A binder for the thioredoxin domain-containing protein from Candidatus Muproteobacteria faced a mixed chemical problem. The site combined nonpolar side chains and exposed loop backbone with charges of both signs, and any polar group taken away from water would need a new partner.

Target sequence: MEVSVVKRIKWLAGLLLMMAPMWAAAASPDIVLKGLDGVARNVNEFIGKGQWTVVAIWHSDCPICRRDIHEMAFFHDAHKKAKDAIVLGVSVDGFANKAKAQRFVDEHNLDFTNLIAEPEQIARFGAGRFVGTPTFYIYSPQGELAAKQVGPIGQEDIEQFIKKSDSAARKNG

Starting minibinder, 76 residues: MSEAAKKIKAKIKEKLGVDAEVILDNDEETGIIQYEADTDDYYYFFVYNAKKDELFYVKEEKDSDYPYPFEELPLD

Every structure and outcome here came from a computer model of the interface, not from an experiment.

At the start, the binder's strands presented Phe45, Val47 and Phe56 to nonpolar target residues, while its loop from Pro67 to Phe70 lay along the target around Thr133. Each variant was made from, and compared with, the best design so far, called the reference.

## F56Y

F56Y was predicted to strengthen binding. The ring, on the binder's fourth strand, stayed against target Ile64 and Pro152, and its new hydroxyl hydrogen-bonded to target Arg67. That addition probably outweighed the loss of binder Glu29's nonpolar contact with target Lys164. This variant became the reference.

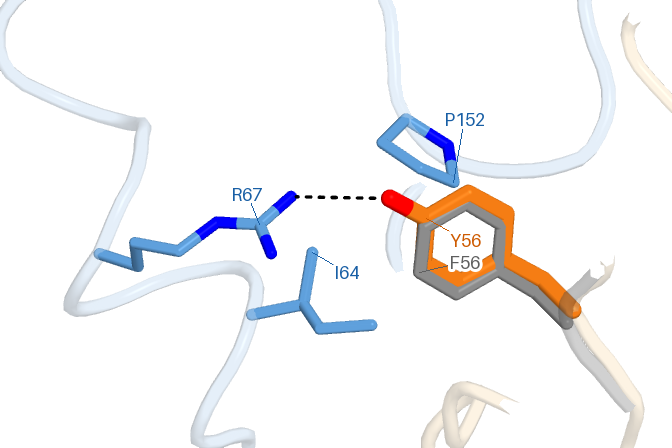
F56Y beside target Ile64, Arg67 and Pro152, with the old side chain gray, the new one orange and target residues blue. These views use one predicted model apiece and draw its polar contacts as dashes; the text counts only contacts that most of the models share.

## F70D

F70D was predicted to diminish binding sharply. In the binder's loop, Phe70 had rested against target Gly132, Val150 and Gly151 and made a backbone hydrogen bond with Thr133. Aspartate kept only Val150, forming salt bridges with target Arg129 and Lys148 in a different pose. These apparently could not substitute for a well-seated ring.

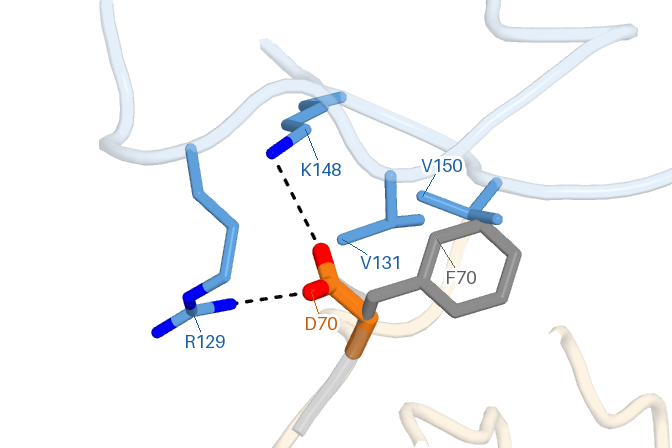
F70D near target Arg129, Val131, Lys148 and Val150, with the old binder overlaid on the new pose.

## F45E

For F45E, the prediction was much weaker binding. Phe45, on the third strand, had covered target Val131 and Val150. Glutamate kept Val131 and paired with target Arg129, but lost Val150 as the binder shifted. A charge was probably a poor cover for two valines.

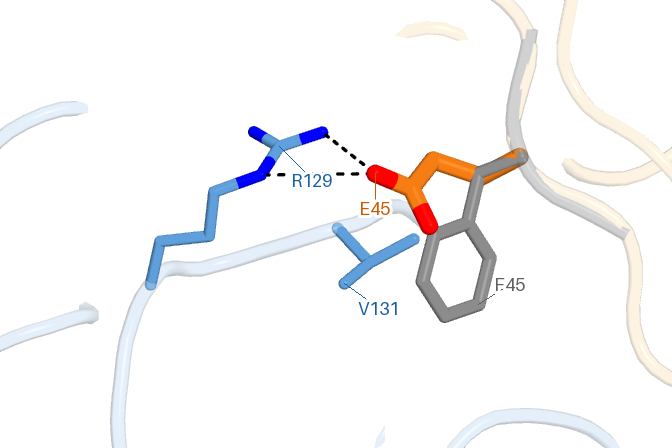
F45E near target Arg129 and Val131, with the old binder overlaid on the new pose.

## Y56M

Y56M was predicted to be very harmful. Methionine still reached target Ile64 and Pro152, but the hydrogen bond to Arg67 disappeared and the pose moved. Since phenylalanine had also lacked that bond, the large penalty suggested that a flat, rigid ring mattered too.

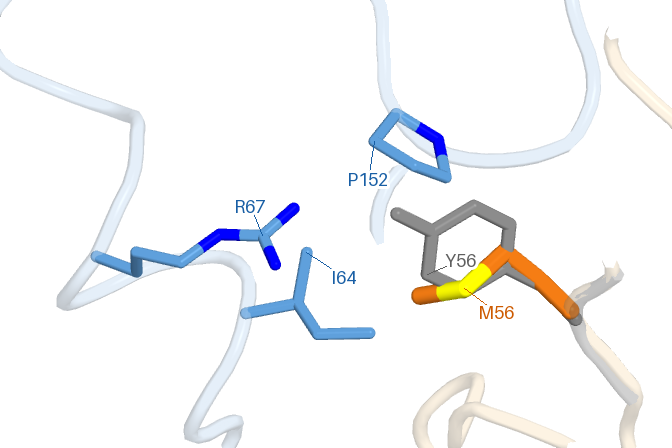
Y56M beside target Ile64, Arg67 and Pro152.

## Y43W/K52R

Together, Y43W/K52R were predicted to weaken binding. On the third strand, tryptophan kept tyrosine's contact with target Arg129 and added Val131. In a binder loop, arginine preserved lysine's salt bridge with target Asp157. These contacts did not explain the decline, and neither replacement could be singled out.

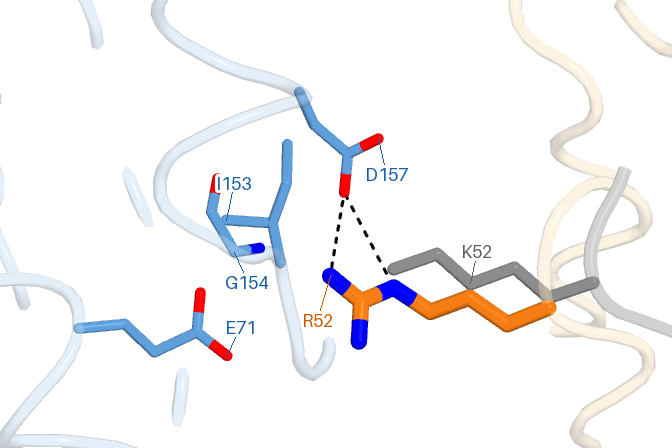
K52R among target Glu71, Ile153, Gly154 and Asp157.

## F45L/P67Y

Predicted binding fell steeply with F45L/P67Y. Leucine still met target Val131 and Val150, but tyrosine in the loop kept only Pro119 and Phe130, giving up proline's contacts with target His59 and Val92. The binder shifted, bringing Tyr56 against target Arg67 while separating Val47 from target Val150 and Lys52 from target Asp157. Either replacement could have disturbed the fit.

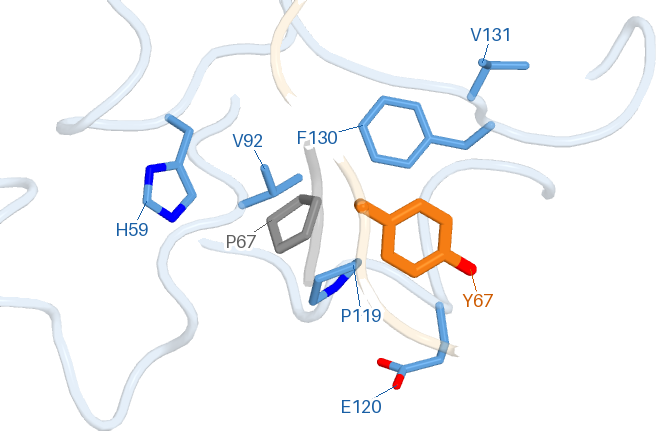
P67Y near target His59, Val92, Pro119, Glu120, Phe130 and Val131.

## E60F/Y68L

E60F/Y68L was predicted to be harmful. On the fourth strand, phenylalanine traded glutamate's salt bridge with target Arg129 for contact with Val131. Leu68 retained the loop's backbone hydrogen bond to target Thr133 and added one to Val131, while binder Lys51 bonded to target Gln160. These gains came in a shifted pose that may have fitted less well overall.

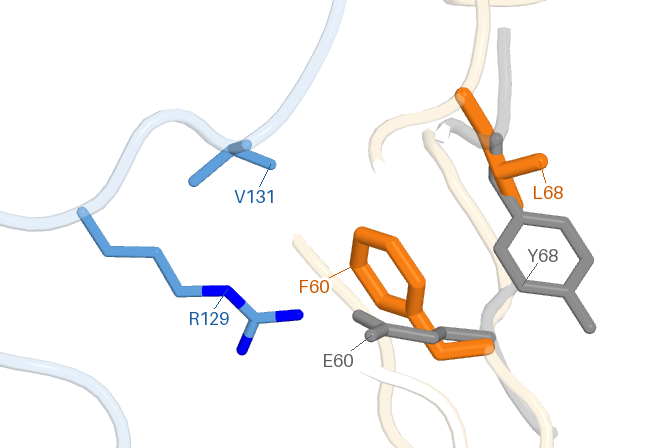
E60F/Y68L near target Arg129 and Val131, with the old binder overlaid on the new pose.

## Y68A

Y68A was predicted to be harmless, leaving binding about level. Tyr68's backbone hydrogen bond to target Thr133 gave way to glancing contacts with Val131, Gly132 and Thr133, while binder Phe70 gained target Pro134. The tyrosine side chain seemed dispensable in this setting, but the reference was kept.

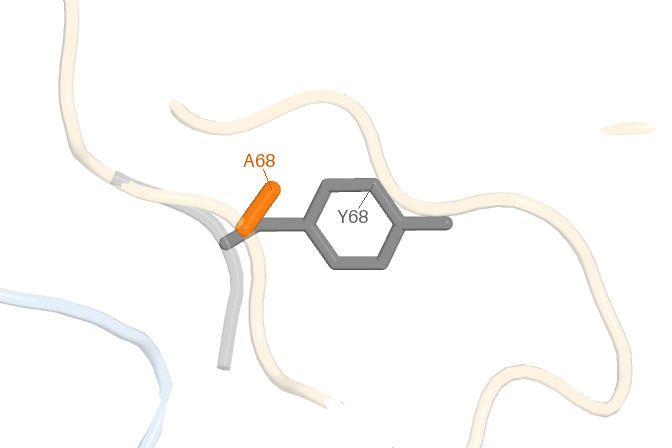
Y68A, with no target residue close enough to be drawn.

## E54R/E60G

The pair E54R/E60G was predicted to boost binding. Both sat on the fourth strand. Glu54 had made no consistent contact, and arginine there approached the likewise positive target Arg67. Glycine abandoned the salt bridge with target Arg129. As the pose shifted, binder Asp65 neared another like charge, target Glu120, and Phe70 reached target Pro134.

The charge changes did not explain the gain, though better seating of the loop might have. Neither replacement could take the credit alone, and both were carried into the new reference.

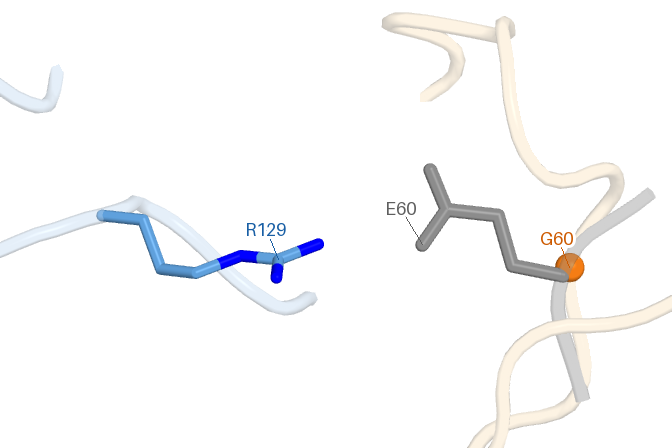
E60G beside target Arg129.

## Q34E/V47T

Q34E/V47T left predicted binding essentially unchanged. Position 34, on the second strand, only grazed target Val150 with either side chain. On the third strand, valine's firm contact with Val150 became threonine's light brush along target Gln149 to Pro152. Their similar shapes may have made the exchange tolerable. Neither replacement was kept.

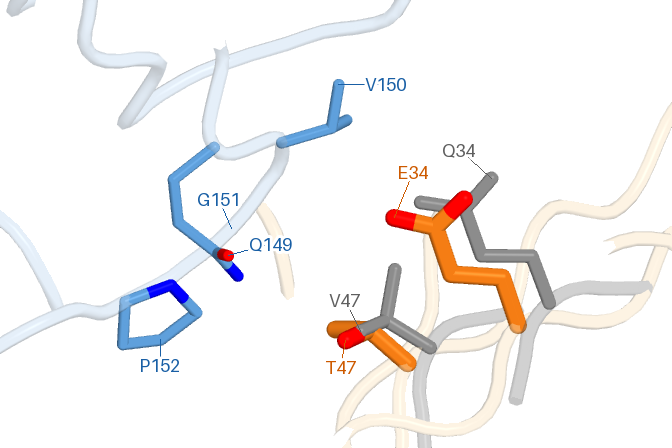
Q34E/V47T near target Gln149, Val150, Gly151 and Pro152.

## L24I/Y68A

L24I/Y68A was predicted to diminish binding. Position 24, on the first strand, stayed clear of the target, and Ala68 again lost the backbone bond to Thr133. This time binder Pro67 left target His59, Val92 and Pro119 for Val131, while binder Tyr66 took over His59 and Pro119. Because Y68A alone had been neutral on the previous reference, the cost could have come from L24I, the changed background or their combination.

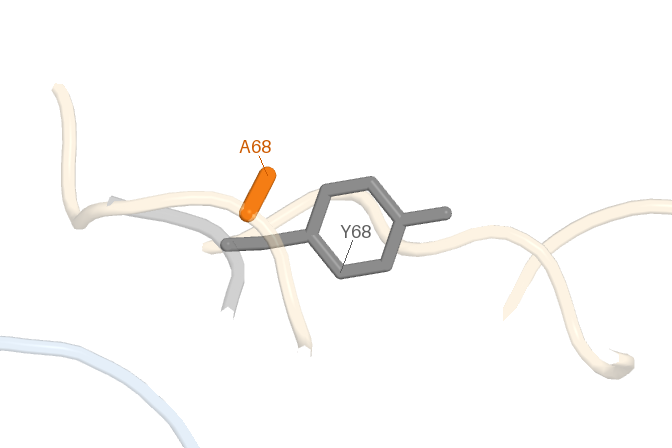
Y68A in this variant, with no target residue near enough to appear.

## Y56L/P67Q

A large loss of binding was predicted for Y56L/P67Q. Leucine maintained contact with target Ile64 and Pro152, but glutamine exchanged proline's whole niche of target His59, Val92, Pro119 and Phe130 for Val131. Binder Lys52 lost its salt bridge, Tyr68 its backbone bond and Phe70 its contact with target Pro134. Removing proline's rigidity may have loosened the loop, although the missing aromatic ring could also have contributed.

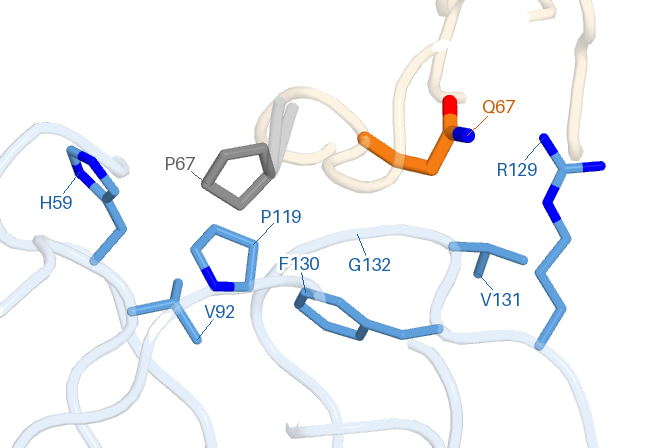
P67Q near target His59, Val92, Pro119 and Arg129 through Gly132.

## E36Q/E72S

With E36Q/E72S, binding was predicted to weaken. Glu36, on the second strand, had skimmed target Arg129, and Glu72, on the fifth, had skimmed target Ile64 and Arg67. Neither new side chain held a lasting contact. The glutamates may have offered loose electrostatic attraction to those arginines.

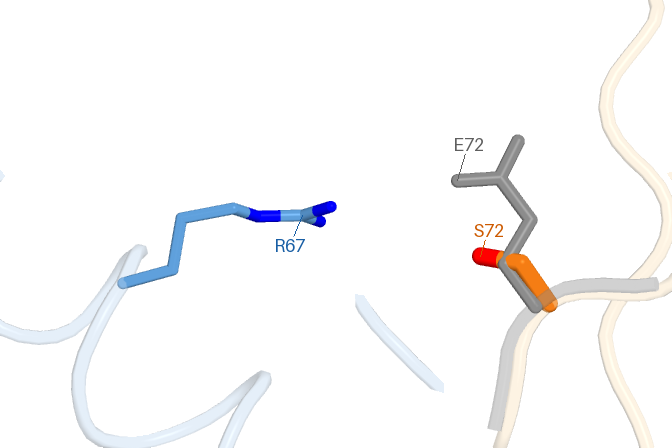
E72S near target Arg67.

## F70Y

F70Y was predicted to be strongly harmful. Tyrosine preserved the loop's backbone bond to target Thr133 and most of the ring's contacts, losing Pro134, while binder Val58 gained target Val131. Such modest changes hardly accounted for the drop. Possibly the hydroxyl crowded the site or was shielded from water without a partner.

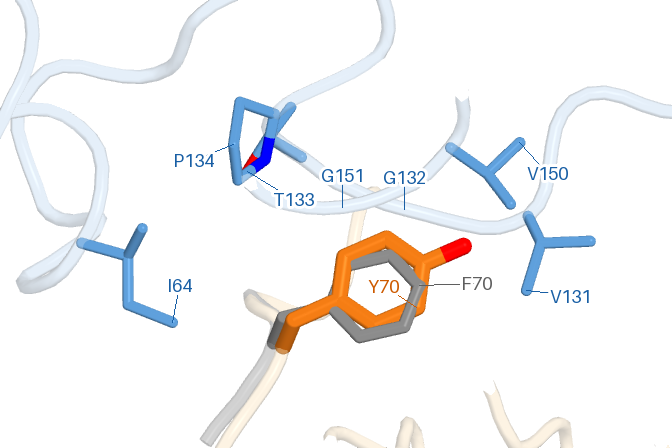
F70Y among target Ile64, Val131 through Pro134, Val150 and Gly151.

## Y43D

The prediction for Y43D was weaker binding. Tyr43 had leaned from the third strand against target Arg129, whereas aspartate made no stable contact despite its complementary charge. It was probably too short, and lacked the broad face that lets an aromatic ring lie against arginine.

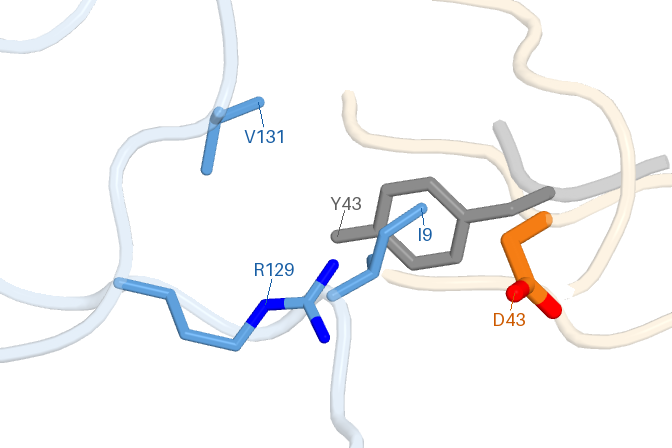
Y43D near target Ile9, Arg129 and Val131.

## E36D/Y56F

E36D/Y56F was predicted to diminish binding. The shorter acid lost its faint contact with target Arg129, while phenylalanine still touched target Ile64 and Pro152. The result agreed with the earlier preference for tyrosine, but this reference no longer showed the hydrogen bond to target Arg67, and E36D may have shared the cost.

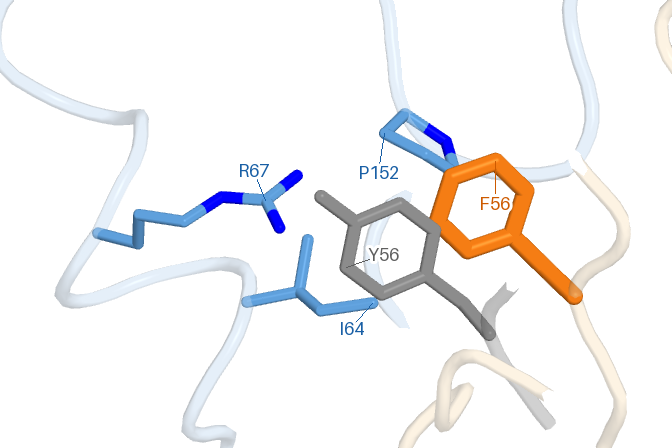
Y56F beside target Ile64, Arg67 and Pro152.

## The resulting design

The best design carried E54R/F56Y/E60G. It was predicted to bind far more strongly than the starting design, with a confidently modelled interface.

Final sequence: MSEAAKKIKAKIKEKLGVDAEVILDNDEETGIIQYEADTDDYYYFFVYNAKKDRLYYVKGEKDSDYPYPFEELPLD

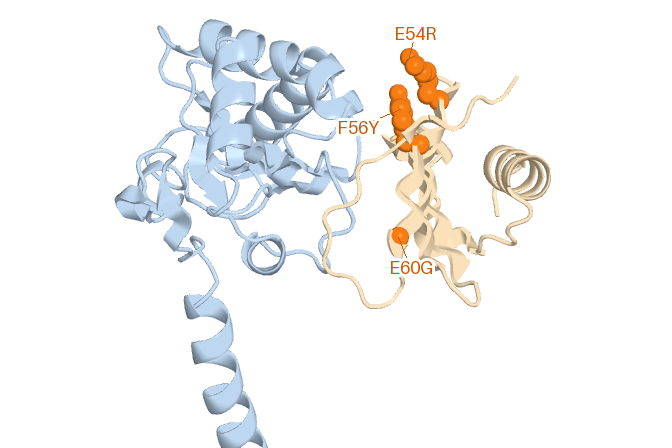
The whole final complex, with the target pale blue, the binder pale orange and side chains that differ from the start as orange spheres.

## What this target wants

The predictions favored a well-fitted nonpolar center. Binder position 70 wanted phenylalanine against target Gly132 to Pro134, Val150 and Gly151, with a backbone hydrogen bond to Thr133. Phe45 suited target Val131 and Val150, and tyrosine was the best residue tried at binder position 56, over target Ile64 and Pro152. Binder Pro67 appeared worth keeping against target His59, Val92, Pro119 and Phe130, although it was only replaced alongside other changes.

At the edges, the predictions supported Tyr43 against target Arg129 and, less certainly, Lys52 opposite target Asp157, the glutamates at binder positions 36 and 72, and Arg54 with Gly60 as a pair. They argued against acids at binder positions 43, 45 and 70, a hydroxyl on the ring at 70, and a flexible chain at 56. New salt bridges did not make up for the loss of a central aromatic ring.